Side-chain requirements of a minibinder against an HNH endonuclease

The binder covered a surface of the HNH endonuclease made up of a lysine-rich loop, a helix bearing both hydrophobic and charged side chains, and an adjoining nonpolar patch bordered by histidines and further charges. All structures and binding outcomes described here were predicted by computation, and none was measured.

The target had this sequence: MTPKKKDRITSIKNSSKKKKLENPDLSGFFRLMLEELSTIRMSMTGKAIHFPTVCNVCHILPKRLYKSVATCRDNIVFLHESEHTVFDMYLDRMEFDKLETEFPFVWKYAVKKVLDMESRGMIKERGRLIIEIIDRYDRRKD

The starting minibinder, of 66 residues, had this sequence: MEDPYELADRIADAIAEALGLDDWYVLVYAAELPGETRISIAFSKTEDFDDMDNVIVVKVIIRRRR

This is the structural model for those sequences.
Amino acid sequence: MTPKKKDRITSIKNSSKKKKLENPDLSGFFRLMLEELSTIRMSMTGKAIHFPTVCNVCHILPKRLYKSVATCRDNIVFLHESEHTVFDMYLDRMEFDKLETEFPFVWKYAVKKVLDMESRGMIKERGRLIIEIIDRYDRRKD
Amino acid sequence: MEDPYELADRIADAIAEALGLDDWYVLVYAAELPGETRISIAFSKTEDFDDMDNVIVVKVIIRRRR
Repeated sequence: MTPKKKDRITSIKNSSKKKKLENPDLSGFFRLMLEELSTIRMSMTGKAIHFPTVCNVCHILPKRLYKSVATCRDNIVFLHESEHTVFDMYLDRMEFDKLETEFPFVWKYAVKKVLDMESRGMIKERGRLIIEIIDRYDRRKD
Repeated sequence: MEDPYELADRIADAIAEALGLDDWYVLVYAAELPGETRISIAFSKTEDFDDMDNVIVVKVIIRRRR
């Protein structure tokens, strides 16, 4: 048993124990999203969300890979926790046909928002997801 | 306590200590409602709070009776 470990733990209690986000704007953005959802109290699919948490604030383009739109409201969908997990799984695997059939309203909205953000030059990152969405859904020229 | 976010921070610190989450990222949200304070605390191993496999959420309701 090391006394320094206990002293370090006590010091953590005296200084804020929370890790600060590298982007402080992200914390404020989540608070704004939760304030909005606390007013709506409903997922985009119509499921009730009685006690909103960060698990209900879903990024369409993942914020770690698409930092240029991490705090963009157009990159957000409100989903129930049970929906969020499934939606993220399909998105991570790029199973667009399942997104189309199991989340038809949500996915139609999400695609529109991604293409709108792209057309406005807001998305700086060229990850696989944005490339595949453009390739599949941007019909301005065959 | 007048500032619900200061209360939320103290509660989050206590929970982090109790659950051994001292090195996790944390985000708090607090809302004042009539007769109660609602506090949402999210702990994440990474800065990606929207990855539910790496997030622990604690919901706190503080009700003032009478």

The binder met the target with one helix, three strands and a loop. Each candidate carried substitutions made in the working design, meaning the best binder sequence up to that point.

1. Asp50, a binder loop residue that hydrogen-bonded to target His59 and formed a salt bridge with target Lys63, was changed to Asn. The substitution was computed to be strongly unfavorable, and no reliable bound arrangement emerged. Because Asn is similar in size but neutral, the lost negative charge was the likely cause.

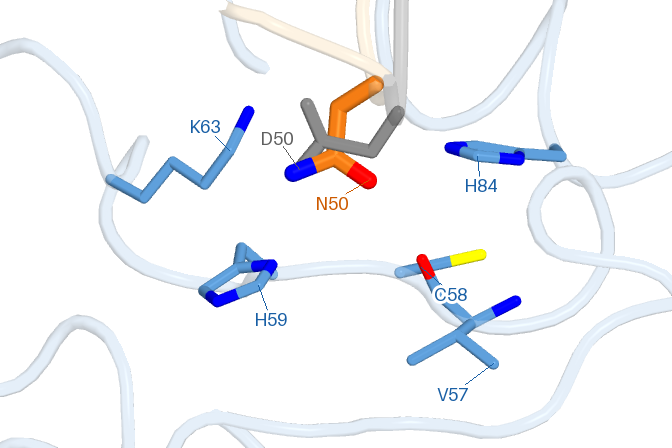
Asp50 to Asn is overlaid on the earlier pose, with the old side chain gray, the new one orange and target residues, including His59 and Lys63, blue. Throughout, dashed lines are the polar contacts of just the one model drawn; some don't hold up in repeat predictions, and the text doesn't count them.

2. The substitutions Leu27 to Phe and Tyr29 to Phe lay in the first strand, where Leu27 touched target Phe30 and Val54, and Tyr29 touched target Leu34 and Glu35. Computed to be favorable, the pair entered the working design. Phe27 kept the old contacts and added target Ser27, Arg31 and Leu34, while Phe29 added target Arg31. Fuller coverage of the target helix probably helped, although neither substitution was tested alone.

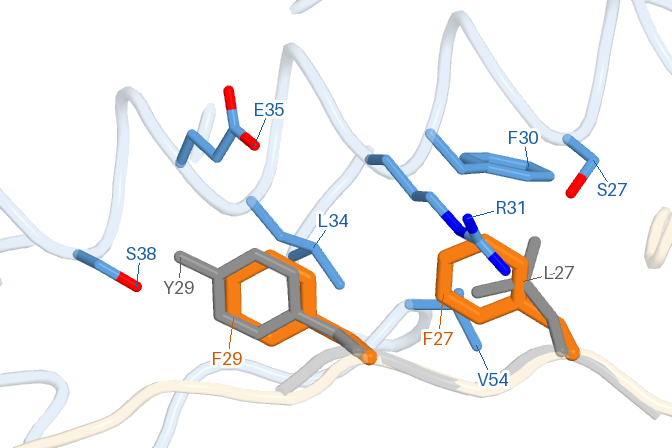
Leu27 to Phe and Tyr29 to Phe are shown with target Phe30, Arg31, Leu34 and Val54.

3. Asp50 to Asn was tried again in the new working design, where the aspartate lay against target Arg64 and formed a salt bridge with it. The computed effect was once more strongly unfavorable, leaving the binder's placement uncertain. Whichever basic residue was its partner, this position appeared to need a negative charge.

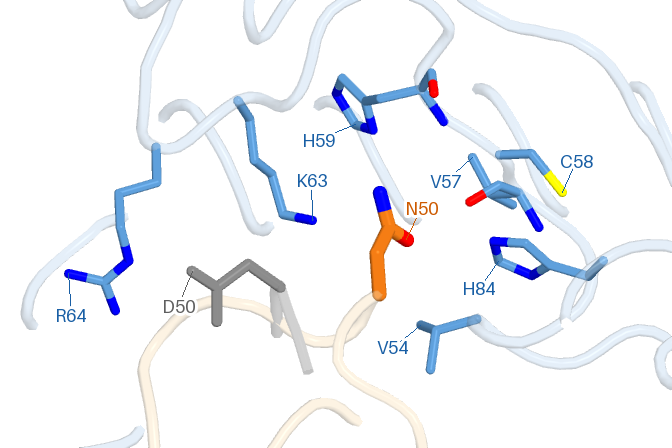
Asp50 to Asn is superimposed on the earlier pose near target His59, Lys63 and Arg64.

4. This candidate combined Val26 to Arg in the first strand with Asp50 to Asn and Met52 to Pro in the loop. Val26 had no consistent partner, Asp50 paired with target Arg64, and Met52 rested on target Cys55 and His84. The set was computed to be highly unfavorable and gave no dependable complex. Asn50 could have accounted for this alone, so little was learned about the other two.

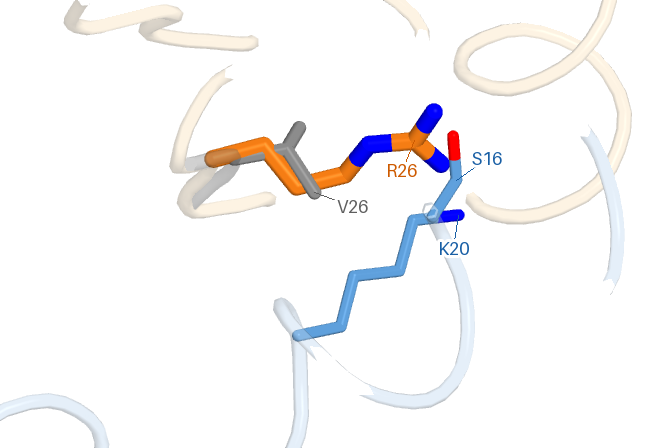
Val26 to Arg is placed on the earlier pose beside target Ser16 and Lys20.

5. Three loop substitutions were made together: Asp51 to Lys, Met52 to Pro and Val55 to Pro. Asp51 had no stable contact, Met52 touched target Cys55 and His84, and Val55 only grazed target Cys55. The combination was computed to be strongly favorable, and all three were carried forward. Lys51 formed a salt bridge with target Asp88, Pro52 added target Glu81 to the methionine's contacts, and Pro55 settled against target Cys55. The new charge pair and a loop stiffened by prolines may both have contributed, but their shares could not be separated.

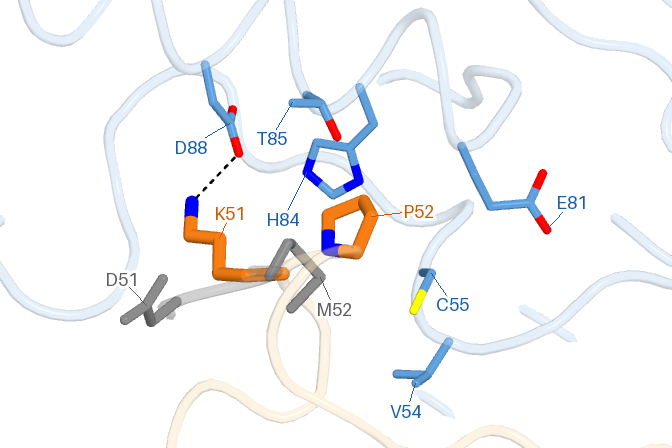
Met52 to Pro and Asp51 to Lys appear with target Cys55, Glu81, His84 and Asp88.

6. Phe29 to Lys was paired with Lys59 to Glu. Phe29 had lain against target Arg31, Leu34 and Glu35, and Lys59, in the third strand, against target Phe51 and Thr53. The computed outcome was very unfavorable, and the binder could not be placed with confidence. Charge repulsion was plausible at both sites, since Lys29 would approach target Arg31, and Glu59 could approach target Glu81, a partner of Lys59 in the starting design.

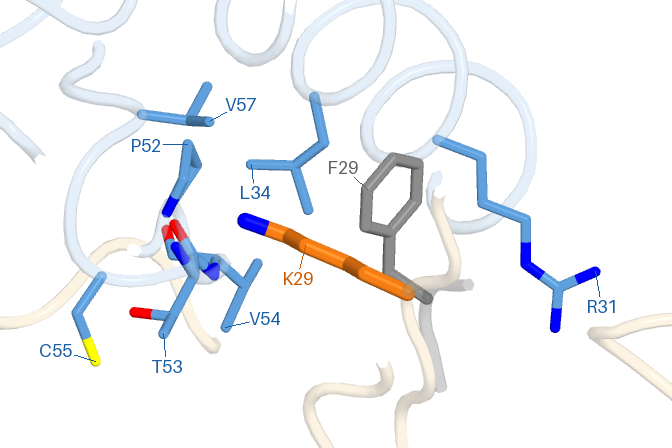
Phe29 to Lys is overlaid on the earlier pose near target Arg31 and Leu34.

7. The substitutions were Asp13 to Ile in the helix, Arg38 to Glu in the second strand and Glu47 to Tyr in the loop. Asp13 had formed a salt bridge with target Lys19, and Glu47 sat near the like-charged target Glu22. Arg38 touched target Phe51 and hydrogen-bonded to the backbone of target His50, close to target Arg41. Together the changes were computed to be unfavorable. Ile13 met target Ile12 and Lys13, Glu38 paired with target Arg41, and Tyr47 reached target Leu26 and the backbone of target Asn23. The binder also shifted, and its Phe49 left target Phe30, so losses elsewhere may have outweighed the new contacts.

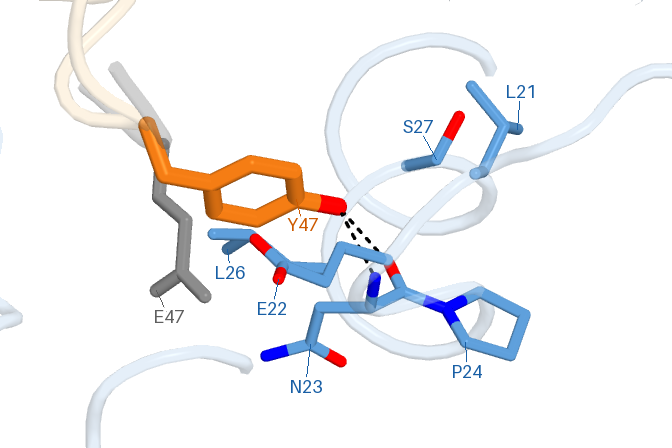
Glu47 to Tyr is shown with target Glu22, Asn23 and Leu26.

8. Pro52, which contacted target Cys55, Glu81 and His84, was changed to Val. This single substitution was computed to be strongly unfavorable. Val52 retained only target His84, and binder Phe49 lost target Phe30. The proline ring probably supported a loop shape that the branched valine could not, despite their similar size.

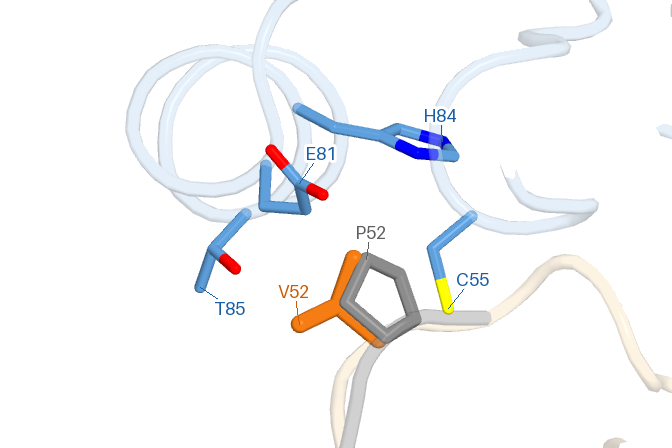
Pro52 to Val is drawn beside target Cys55, Glu81 and His84.

9. Tyr5 to Met and Ala12 to Val in the helix accompanied Asp50 to Ala. Tyr5 had rested on target Arg31 and Ala12 had brushed target Lys19, while Asp50 touched target Phe30 and Val54 and paired with target Lys63. The candidate, computed to be highly unfavorable, had no well-defined binding mode. Removal of the Asp50 charge was again a likely cause, though the helix changes may have added to it.

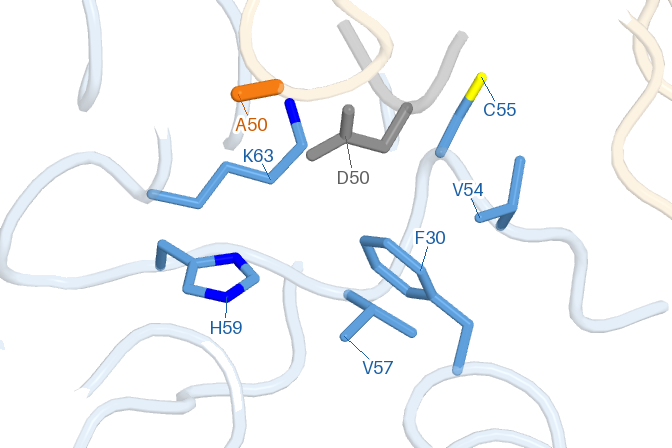
Asp50 to Ala is superimposed on the earlier pose with target Phe30, Val54 and Lys63.

10. Phe29 to Glu and Ile61 to Leu altered the first and third strands. Phe29 had covered target Arg31, Leu34 and Glu35, and Ile61 had pressed against target Phe51. The computed result was strongly unfavorable. Glu29 gained a salt bridge with target Arg31 but lost target Glu35, and Leu61 scarcely reached target Phe51. An added charge pair apparently did not compensate for poorer nonpolar packing at one or both sites.

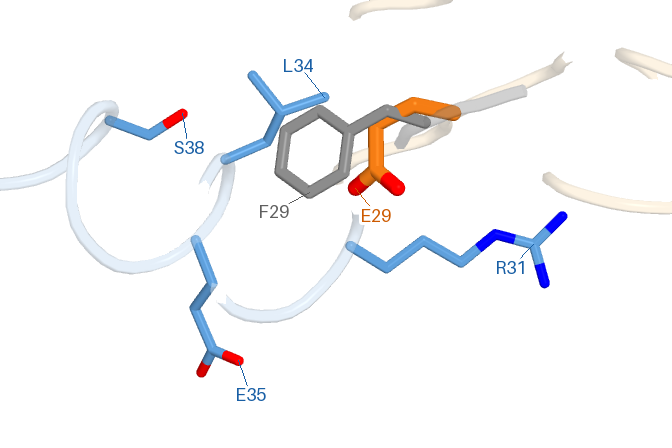
Phe29 to Glu appears with target Arg31, Leu34 and Glu35.

11. Ala12, a helix residue in marginal contact with target Lys19, was changed to Glu. The substitution was computed to be favorable and joined the working design. Glu12 hydrogen-bonded to target Ser16 and formed a salt bridge with target Lys18, while binder Asp23 gained a backbone hydrogen bond with target Lys17. A longer, acidic side chain seemed to complement the target's lysine-rich loop.

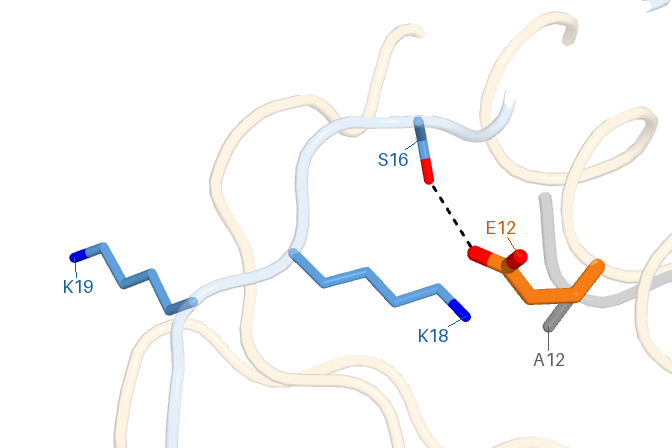
Ala12 to Glu is shown with target Ser16, Lys18 and Lys19.

12. Asp50 to Met was combined with Val60 to Phe in the third strand. Asp50 had contacted target Phe30, Val54 and Lys63, whereas Val60 only skimmed target Phe51. The pair was computed to be very unfavorable, with no trustworthy model of the complex. The effect of Phe60 was not isolated, but the result agreed with every earlier loss of the charge at position 50.

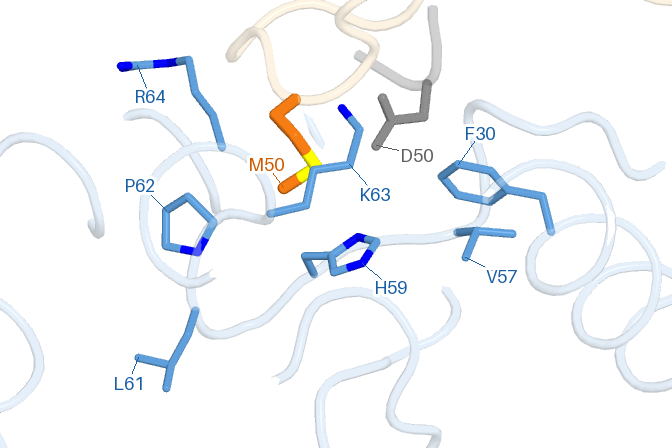
Asp50 to Met is placed on the earlier pose near target Phe30, His59 and Lys63.

13. Glu12, the partner of target Ser16 and Lys18, was changed to Leu. A strongly unfavorable effect was computed. Leu12 found no lasting contact, and binder Asp23 lost target Lys17 and Lys19. This suggested that the glutamate had helped through its carboxylate, which nonpolar bulk could not replace.

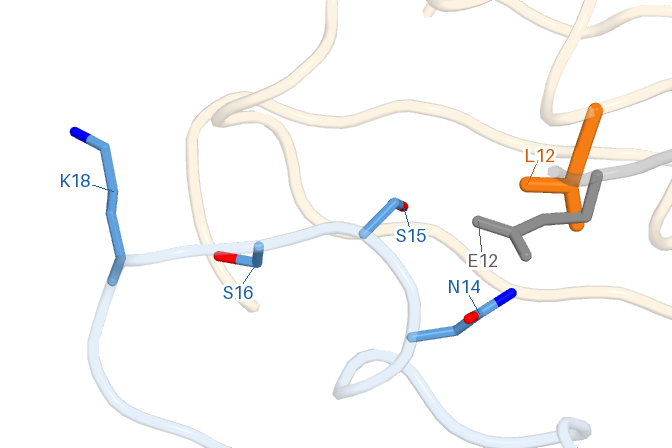
Glu12 to Leu is drawn with target Ser16 and Lys18.

14. Arg38 to Met replaced a strand residue that touched target Phe51, hydrogen-bonded to the backbone of target His50 and lay near the positive target Arg41. The change was computed to be roughly neutral and was not retained. Met38 lay against target Arg41 and Phe51, so relief of charge repulsion may have offset the lost hydrogen bond.

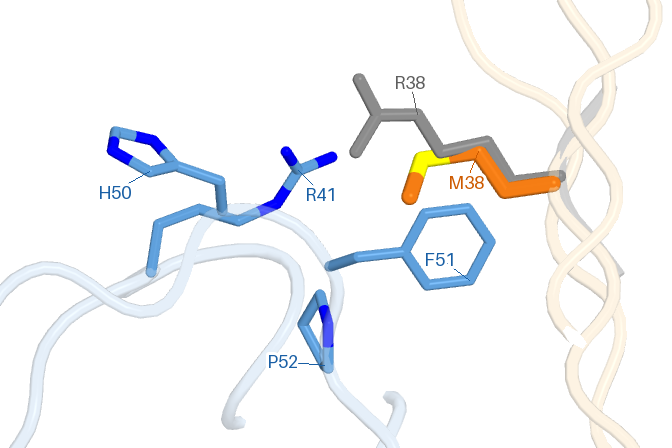
Arg38 to Met appears beside target Arg41, His50 and Phe51.

15. Leu21 to Tyr, Trp24 to Phe and Lys45 to Arg all fell in binder loops. Leu21 had no regular partner, Trp24 shared a backbone hydrogen bond with target Lys19, and Lys45 lightly touched the same residue. The three were computed to be strongly unfavorable in combination. Phe24 only grazed target Lys19, Tyr21 and Arg45 made no stable contacts, and the binder shifted, separating its Tyr5 from target Arg31. Disturbed backbone pairing with the lysine-rich loop was a plausible cause.

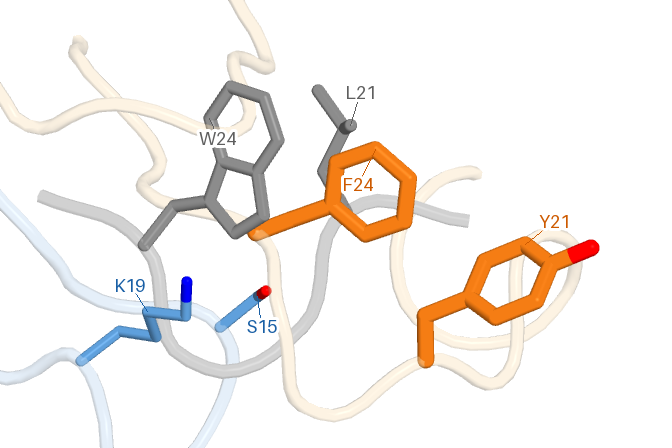
Trp24 to Phe and Leu21 to Tyr are shown with target Ser15 and Lys19.

16. Glu47 was changed to Met in the loop, where it had touched target Leu21 and Glu22 and hydrogen-bonded to the latter's backbone despite their like charges. The computed effect was unfavorable. Met47 still touched target Glu22 and made a backbone hydrogen bond to target Lys63, but the former hydrogen bond and the contact with target Leu21 were gone. Those interactions may have been worth more than the repulsion cost.

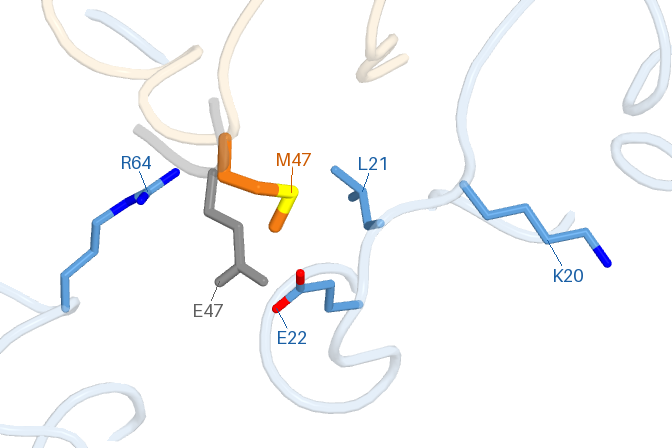
Glu47 to Met is drawn with target Leu21 and Glu22.

The best design overall was candidate 11, with this sequence: MEDPYELADRIEDAIAEALGLDDWYVFVFAAELPGETRISIAFSKTEDFDKPDNPIVVKVIIRRRR

It carried Ala12 to Glu, Leu27 to Phe, Tyr29 to Phe, Asp51 to Lys, Met52 to Pro and Val55 to Pro. Relative to the start, these were together computed to be strongly favorable, and the interface was predicted with confidence.

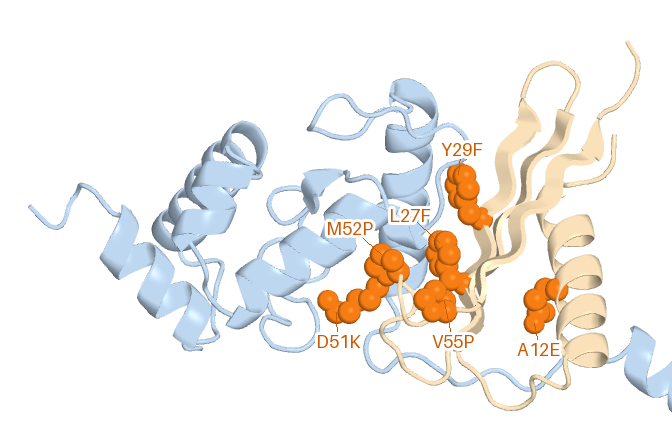
The final complex is shown with the target pale blue, the binder pale orange and the side chains that differ from the start as orange spheres.

The predictions favored a binder with a nonpolar center and matched charges around it. Binder Phe27 and Phe29 covered the target helix around Arg31 and Leu34, while binder Phe49 and Ile61 lay on target Phe30 and Phe51, respectively. Single substitutions gave the clearest support to Glu12 facing the lysine-rich loop, Asp50 facing target Lys63 or Arg64, Glu47 beside target Leu21, and Pro over Val at position 52. Binder Lys51, opposite target Asp88, and Pro55 were favored as part of a group, and position 38 accepted either Arg or Met. The predictions argued against removing the negative charge at binder position 12 or 50 and, on the less direct evidence of combined substitutions, against placing a charge at position 29 or disturbing the backbone pairing at positions 23 and 24.